# Antibody mutations against a charged surface of immunity protein 8

The site on immunity protein 8 of a Sphingomonas polymorphic toxin system poses a mixed chemical problem. A binder must accommodate helical surfaces bearing both acidic and basic side chains, a strand, and a neighbouring loop, while compensating for the water it displaces from their polar groups. All structures and binding effects described here are computed, not measured.

Target: MQAELRSLFSSDVDDLRSHAPGEAFCVTLRALIGPSGLPGEESFDFEVCSPDWLAAEVERDVLVSGRFHLFMARFDYEAVERYVAKRVAQATGTDWAEVAAKLARWSRWEFED

Starting antibody Fv: VH: EVQLQQSGAELVRPGALVKLSCKASGFTFTGFSMHWVKQRPEQGLELIGWIYPGDGETIYDPKFQDKASITADTSSNTAYLQLSSLTSEDTAVYYCARLEAYRFDYWGQGTTLTVSS VL: DIKMTQSPSSMSASLGESVTITCKASRDIIIYLSWYQQKPWKSPKTLIYYADDLDDGVPSRFSGSGSGQDYSLTISSLESDDTATYYCLQLRGSQHTFGSGTKLELK

A model of the two together, with the target as the first chain:
Amino acid sequence: MQAELRSLFSSDVDDLRSHAPGEAFCVTLRALIGPSGLPGEESFDFEVCSPDWLAAEVERDVLVSGRFHLFMARFDYEAVERYVAKRVAQATGTDWAEVAAKLARWSRWEFED
Amino acid sequence: EVQLQQSGAELVRPGALVKLSCKASGFTFTGFSMHWVKQRPEQGLELIGWIYPGDGETIYDPKFQDKASITADTSSNTAYLQLSSLTSEDTAVYYCARLEAYRFDYWGQGTTLTVSS
Amino acid sequence: DIKMTQSPSSMSASLGESVTITCKASRDIIIYLSWYQQKPWKSPKTLIYYADDLDDGVPSRFSGSGSGQDYSLTISSLESDDTATYYCLQLRGSQHTFGSGTKLELK
């Protein structure tokens, strides 16, 4: 069983393809991911942030966890989609629970306790 | 080594039924979907449908829904394509292919089916 | 249902030229697209998957690009061995679709 990216969107940004934030940004994304070729999908959340955003966050909070974050200098939705789609496709297993657990290593799975 | 070995050429009459086979070796048969592809003489590739042998789920292109039946036998690691009510439009080479990492990484050698009166 | 529009249907080019073949999907297929080369009387061979990843053993003069609905295959520095028919394949969802093919011939 192999995962498939079904859609990638943000509740905060209506048009991700044209989104051009400043040098300090952090965009929350939701990926809908399900088993390749089969029905059903679940949500997996993560943030795409700039190093400038991280610098400000660390200065404010002293320590910031890197889990659930991707970092890039300038926001480029197509580069993010390509990276995420490939990484999602690498999640394989004998059943969906195993696949979803692998995805949860880097994204916030909706059924993760 | 991954191999997909297809059954030999078939010459059949219109209205008949034929069952083509694709025997898999060198990988866990239940872990990958198997696709069937049709190619008429001097024409392009058409997806017939596919099966996931791990659970037996099948998907068909709507054009083949009433023509094709795809099955798998996990004890012999063999996928089958059955074609019914054969006409001259069914004269083609039929391929099986394994899907891995969103590509057909291994193909069978093809089986030529000729429907002739 | 996702339809694939592949163009051109055929082309002629000289050795050493660069050629580009395109596929347009009727809906967003993200990057779930692969490219195949088929020579007469042979099974197709994978060239590119995930829109731009080169399959093992494929020469680097082949390259893929695109996302969303628009994808292309480029062959730089054309060689005689590149005479073949080329197909794209979309693999998003349960309905998988080939492009109509592009025959490439040397002048």
């Amino acid at each position: 069983m192999q995962a498939e990216l079904r859609s990638l969107f943000s509740s905060d940004v209506d048009d991700l393809r044209s989104h051009a934030p400043g040098e300090a940004f952090c965009v929350t994304l939701r990926a809908l991911i399900g088993p390749s070729g089969l029905p059903g999908e679940e949500s997996f959340d993560f943030e795409v942030c700039s190093p400038d955003w991280l610098a400000a966050e660390v200065e404010r909070d002293v320590l910031v966890s890197g889990r659930f974050h991707l970092f890039m200098a300038r926001f480029d939705y197509e580069a993010v989609e390509r990276y995420v789609a490939k990484r999602v496709a690498q999640a394989t297993g004998t059943d969906w629970a195993e696949v979803a657990a692998k995805l949860a290593r880097w994204s916030r799975w909706e059924f993760e306790d | 080594e991954v191999q997909l070995q297809q059954s030999g050429a078939e010459l059949v009459r219109p209205g008949a039924l034929v069952k083509l086979s694709c025997k898999a070796s060198g990988f866990t048969f239940t872990g990958f979907s198997m696709h069937w592809v049709k190619q008429r003489p001097e024409q392009g590739l058409e997806l017939i449908g596919w099966i996931y042998p791990g659970d037996g789920e099948t998907i068909y292109d709507p054009k083949f829904q009433d023509k094709a039946s795809i099955t798998a036998d996990t004890s012999s690691n063999t996928a089958y394509l059955q074609l019914s009510s054969l006409t001259s439009e069914d004269t083609a080479v039929y391929y099986c292919a394994r899907l891995e990492a969103y590509r057909f990484d291994y193909w069978g050698q093809g089986t030529t089916l000729t429907v002739s009166s | 249902d996702i339809k694939m529009t592949q163009s051109p249907s055929s082309m002629s080019a000289s050795l050493g030229e660069s050629v580009t073949i395109t596929c347009k999907a009727s809906r967003d297929i993200i990057i779930y697209l692969s490219w195949y080369q088929q020579k007469p009387w042979k099974s197709p061979k994978t060239l590119i998957y995930y829109a731009d990843d080169l399959d093992d053993g494929v020469p680097s003069r082949f390259s893929g690009s695109g996302s969303g609905q628009d994808y292309s295959l480029t062959i730089s520095s054309l060689e005689s061995d590149d005479t073949a028919t080329y197909y794209c394949l979309q693999l998003r969802g349960s309905q998988h679709t080939f492009g109509s093919g592009t025959k490439l011939e040397l002048k």

Binder residues are prefixed HC (heavy chain) or LC (light chain), and unprefixed residues belong to the target. Numbering is sequential along each chain.

## HC Y102->F + LC G93->S + LC S94->Q

HC Y102, in CDR-H3, lies against Q2, E4 and A89 and hydrogen-bonds to E4 and S36. In CDR-L3, the LC G93 backbone bonds to E4, and LC S94 touches G37. The predicted outcome for target engagement is a large loss. The model finds no reliable placement for this variant, so contacts cannot apportion the blame. The starting design remains the current lead.

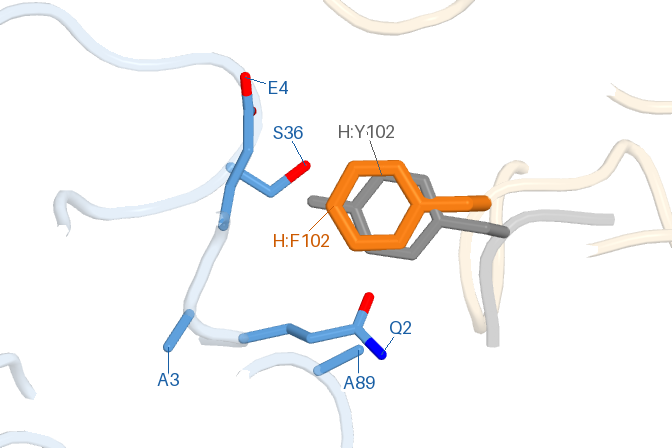
HC Y102->F, with the old side chain gray, the new one orange, and target Q2, E4, S36 and A89 blue. Dashes in these pictures mark polar contacts in a single prediction; only those that persist from model to model count as bonds in the text.

## HC Y102->F + LC Y50->F + LC D52->Q

The same HC mutation accompanies two in CDR-L2, where LC Y50 rests on K86 and A89 and LC D52 forms salt bridges with R82 and K86. This variant is predicted to bind more tightly and becomes the current lead.

Both phenylalanines retain the tyrosines' packing, and the LC F50 backbone bonds to R82. LC Q52 lies against R82, which gains a salt bridge with LC D53, while HC I59 meets L38. Shedding hydroxyls may make burial cheaper, but no mutation is isolated.

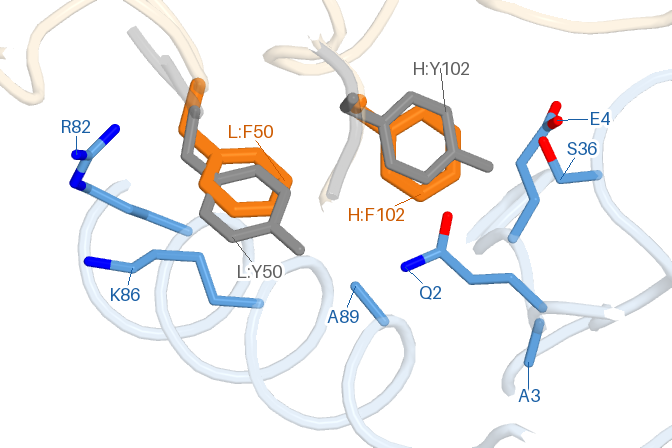
HC Y102->F + LC Y50->F with target Q2, E4, S36, R82, K86 and A89.

## LC R92->Y

LC R92, in CDR-L3, hydrogen-bonds to the R6 backbone. If tyrosine replaces it, the binder is expected to bind better, and the mutation is kept. LC Y92 preserves the bond and adds packing against R6. A neutral ring plausibly suits this arginine better than another positive charge does.

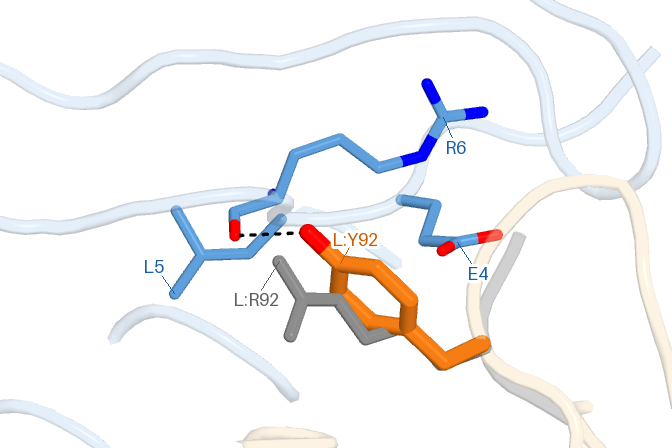
LC R92->Y with target E4, L5 and R6.

## LC G93->S

In the current lead, the LC G93 backbone bonds to both E4 and the G37 backbone. Per the model, serine probably lowers affinity sharply. LC S93 holds no stable contact, suggesting that these bonds rely on a loop geometry that glycine adopts more easily.

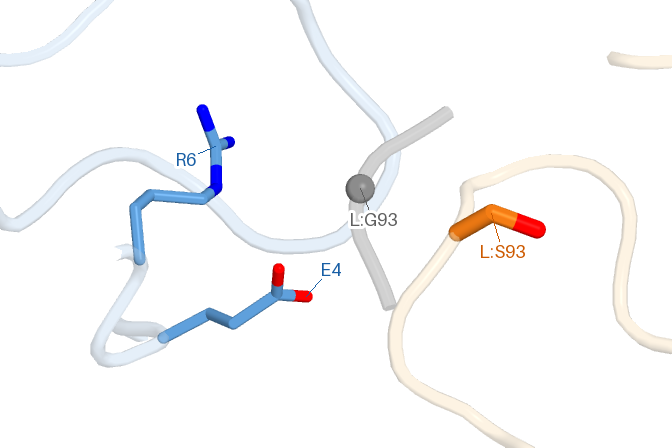
LC G93->S with target E4 and R6.

## HC Y52->W + LC Y32->F + LC L91->E

HC Y52, in CDR-H2, touches M1 and bonds to its backbone. LC Y32, in CDR-L1, contacts E4 and L5 and bonds to the L5 backbone, while LC L91 grazes E4. The computed outcome is a large loss of binding. Both hydrogen bonds disappear, HC W52 makes only glancing contacts, and LC E91 places a carboxylate near E4. Any of these could contribute.

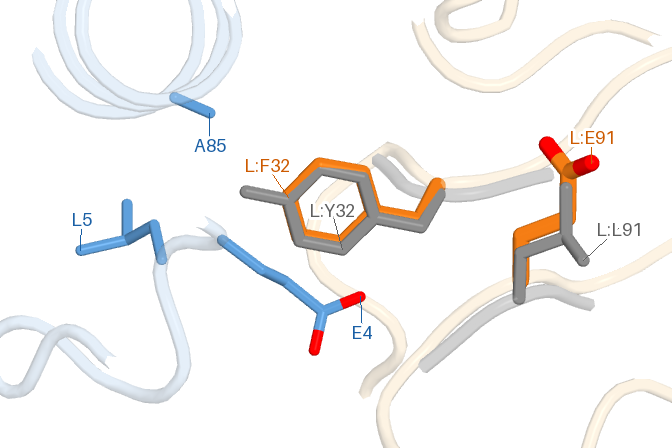
LC Y32->F + LC L91->E with target E4, L5 and A85.

## LC I30->W + LC I31->V

In CDR-L1, LC I30 sits against L5 and E81, and LC I31 against R82 and A85. This pair yields much looser predicted binding. The tryptophan additionally reaches S7 and L8, the valine loses A85, and the antibody shifts, giving up HC contacts with G37, L38 and E4. The larger ring may gain local contact at the expense of overall fit.

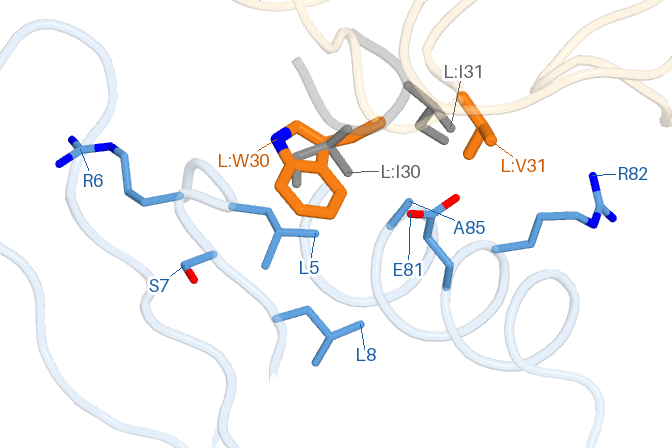
LC I30->W + LC I31->V with target L5, S7, L8, E81, R82 and A85.

## LC F50->W

LC F50 covers K86 and A89 and bonds through its backbone to R82. With tryptophan here, the binder is expected to bind worse. The same contacts persist, so they do not explain the loss.

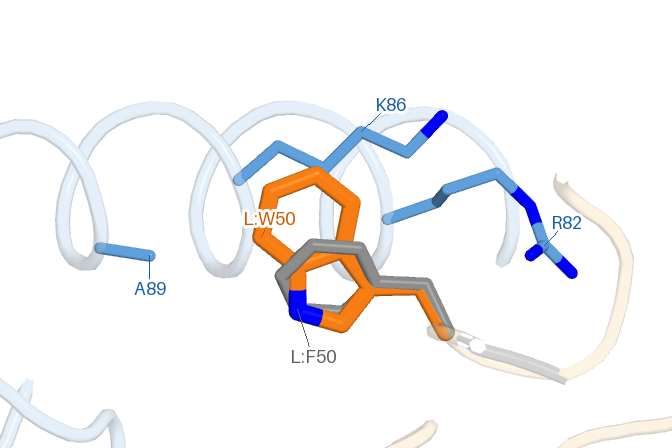
LC F50->W with target R82, K86 and A89.

## HC I59->R + LC Y32->F + LC H96->F

HC I59 contacts L38, LC Y32 bonds to the L5 backbone, and LC H96, in CDR-L3, brushes G37. The model indicates that this combination probably lowers affinity. HC R59 only skims the target loop, LC F96 has no lasting contact, and LC F32 keeps its packing without the bond. Both variants lacking this hydroxyl fare poorly, which suggests, without isolating, a role for it.

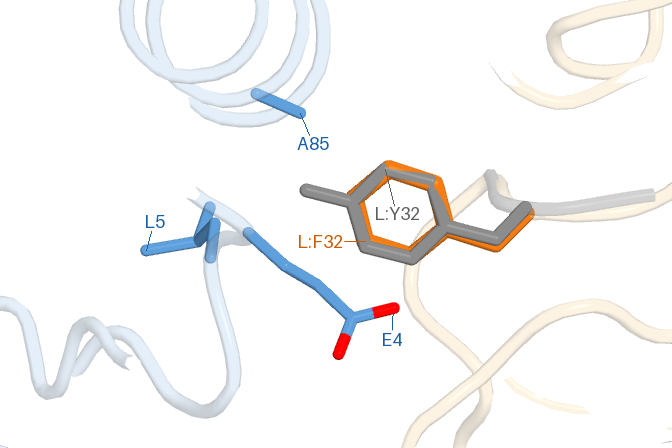
LC Y32->F with target E4, L5 and A85.

## LC G93->W

LC G93 links E4 and G37 through its backbone. The predicted outcome of introducing tryptophan is a loss. LC W93 keeps both bonds and adds contact with R6, so contacts alone offer no explanation. Backbone strain is possible, but size cannot be the whole reason, since serine fares worse.

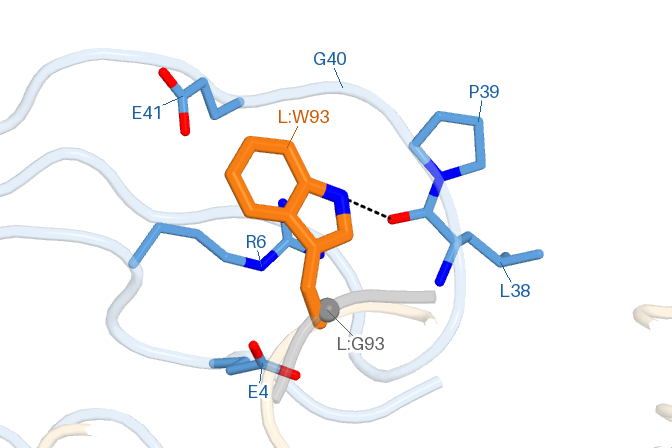
LC G93->W with target E4, R6, L38 and P39.

## HC G31->S + LC Q52->D + LC Y92->R

HC G31, in CDR-H1, has no stable contact, whereas LC Q52 touches R82 and LC Y92 lies against R6. This variant, with its two reversions, is modelled as binding more loosely. HC S31 gains a backbone bond to M1 and LC D52 recovers its salt bridges, but packing on R6 is lost, as are some contacts with G37, S36 and L5. The added polar interactions apparently fail to compensate.

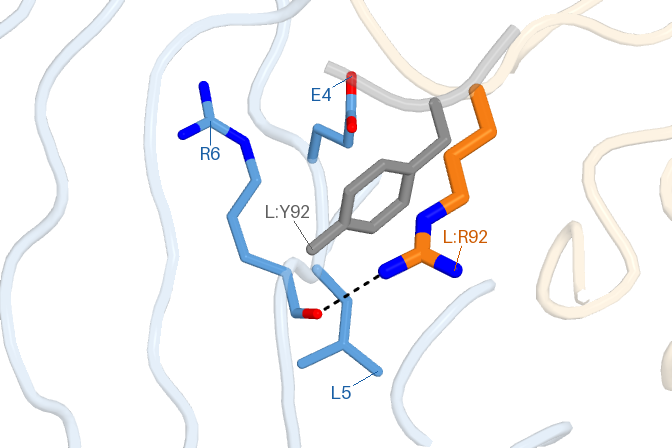
LC Y92->R with target E4, L5 and R6.

## LC S94->Q

LC S94 touches L38 in the current lead. If it becomes glutamine, the binder is expected to bind about equally well, and the mutation is not adopted. LC Q94 also reaches P39, a gain perhaps offset by restraining a flexible side chain.

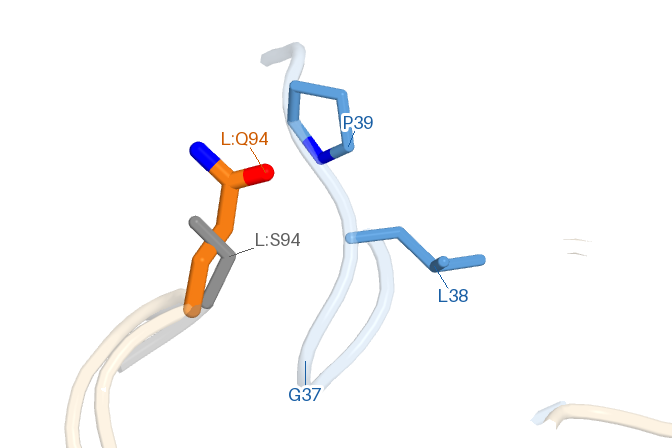
LC S94->Q with target G37, L38 and P39.

## LC G93->S + LC S94->Q

LC G93 bonds to E4 and G37, beside the contact of LC S94 with L38. Per the model, mutating both probably reduces affinity greatly. LC Q94 meets G37 and L38, but LC S93 disengages. The single mutations point to the new serine as the cause.

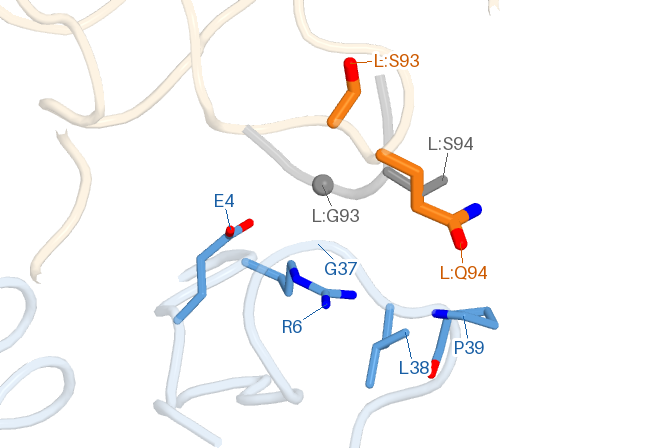
LC G93->S + LC S94->Q with target E4, R6, G37, L38 and P39.

## LC S94->Q + LC H96->W

LC S94 contacts L38, while LC H96 scarcely reaches G37. The predicted outcome is an improvement, and this variant becomes the current lead. LC Q94 spans G37, L38 and P39, and LC W96 settles against G37. Because glutamine alone is neutral, the gain likely comes from the tryptophan or the pairing. Lacking a side chain, G37 may offer a surface suited to a broad ring.

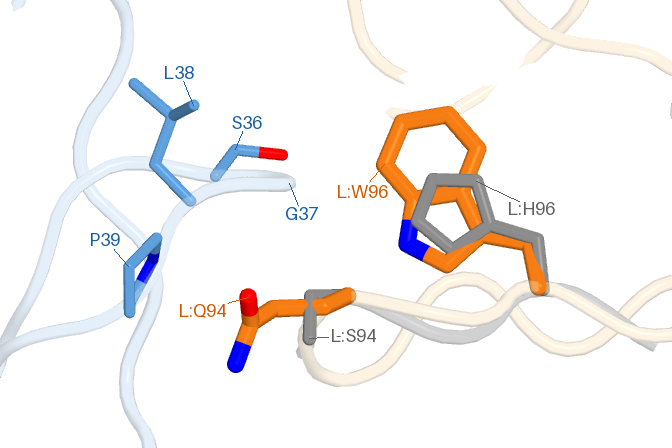
LC S94->Q + LC H96->W with target S36, G37, L38 and P39.

## HC G54->Y

HC G54, in CDR-H2, makes no consistent contact. With tyrosine, the variant is predicted to bind much like the current lead, which is retained. The ring reaches T94, a contact that may be too peripheral to matter.

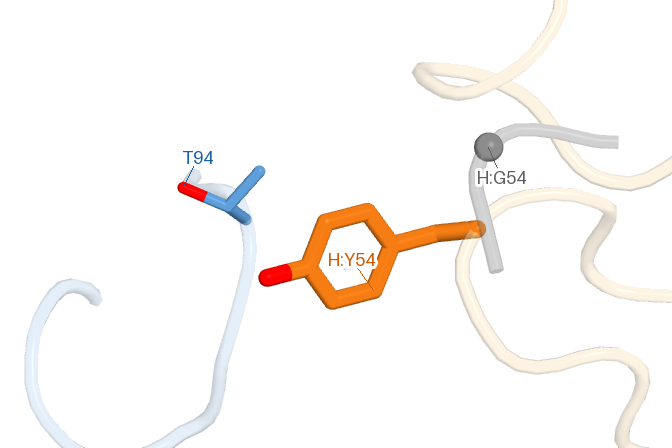
HC G54->Y with target T94.

## HC F102->W + LC D28->L + LC G93->S

HC F102 contacts Q2, E4, S36 and A89. LC D28, in CDR-L1, pairs with R17 but lies near the like-charged E81, and LC G93 bonds to E4 and G37. If all three change, the binder is expected to bind far worse. HC W102 loses Q2, LC L28 loses the salt bridge, and LC S93 keeps only the E4 bond. Since this serine is damaging alone, the other mutations cannot be judged.

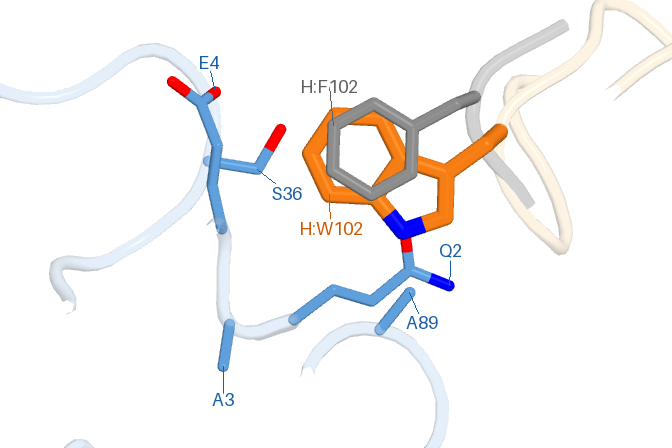
HC F102->W with target Q2, E4, S36 and A89.

## LC F50->L + LC G93->A

LC F50 engages R82, K86 and A89, while LC G93 bridges E4 and G37. According to the model, these mutations probably lower affinity. LC A93 retains both bonds and touches R6, but LC L50 merely grazes R82, and LC D53 loses its salt bridge to that residue. Reduced helix coverage is a plausible cause, although alanine may contribute.

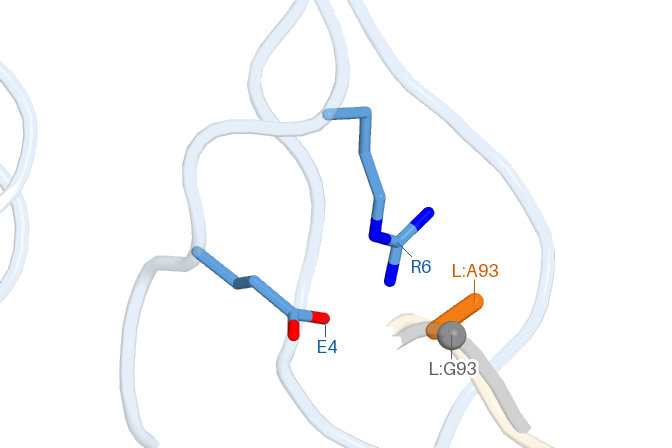
LC G93->A with target E4 and R6.

## The resulting design and the target's preferences

The best design carries HC Y102->F + LC Y50->F + LC D52->Q + LC R92->Y + LC S94->Q + LC H96->W. It is predicted to bind far better than the starting antibody, with a confidently modelled interface.

Final sequence: VH: EVQLQQSGAELVRPGALVKLSCKASGFTFTGFSMHWVKQRPEQGLELIGWIYPGDGETIYDPKFQDKASITADTSSNTAYLQLSSLTSEDTAVYYCARLEAFRFDYWGQGTTLTVSS VL: DIKMTQSPSSMSASLGESVTITCKASRDIIIYLSWYQQKPWKSPKTLIYFAQDLDDGVPSRFSGSGSGQDYSLTISSLESDDTATYYCLQLYGQQWTFGSGTKLELK

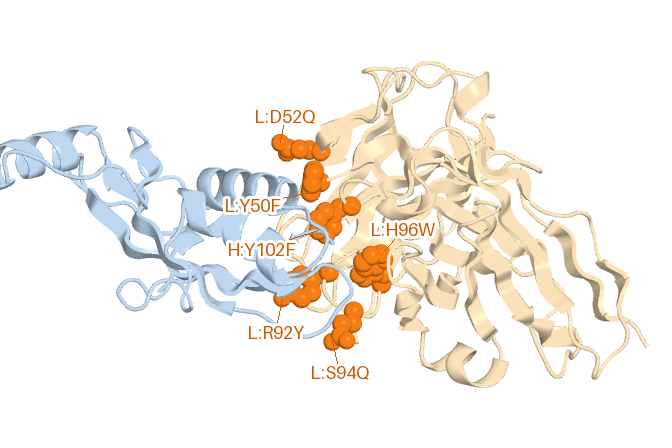
The final complex, with the target pale blue, the binder pale orange, and side chains that differ from the start as orange spheres.

Along the target strand, the predictions favor hydrogen bonds to backbone, supplied by LC Y32 at L5 and LC Y92 at R6. They also favor glycine at LC 93, linking E4 to G37. Aromatic packing comes from HC F102 against Q2, E4, S36 and A89, LC F50 against K86 and A89, and LC W96, accompanied by LC Q94, against the G37 loop. HC W50, HC E57 and HC I59 surround L38. The aliphatic LC I30 and LC I31 and the neutral LC Q52 line the helix, while LC D28 and LC D53 provide salt bridges.

The same predictions argue against replacing LC G93, especially with serine, and against enlarging LC F50. Less directly, they disfavor leucine at LC 50, tryptophan at LC 30 and removal of the LC Y32 hydroxyl. Additional contacts do not guarantee stronger predicted binding, and are most promising where they leave the existing fit undisturbed.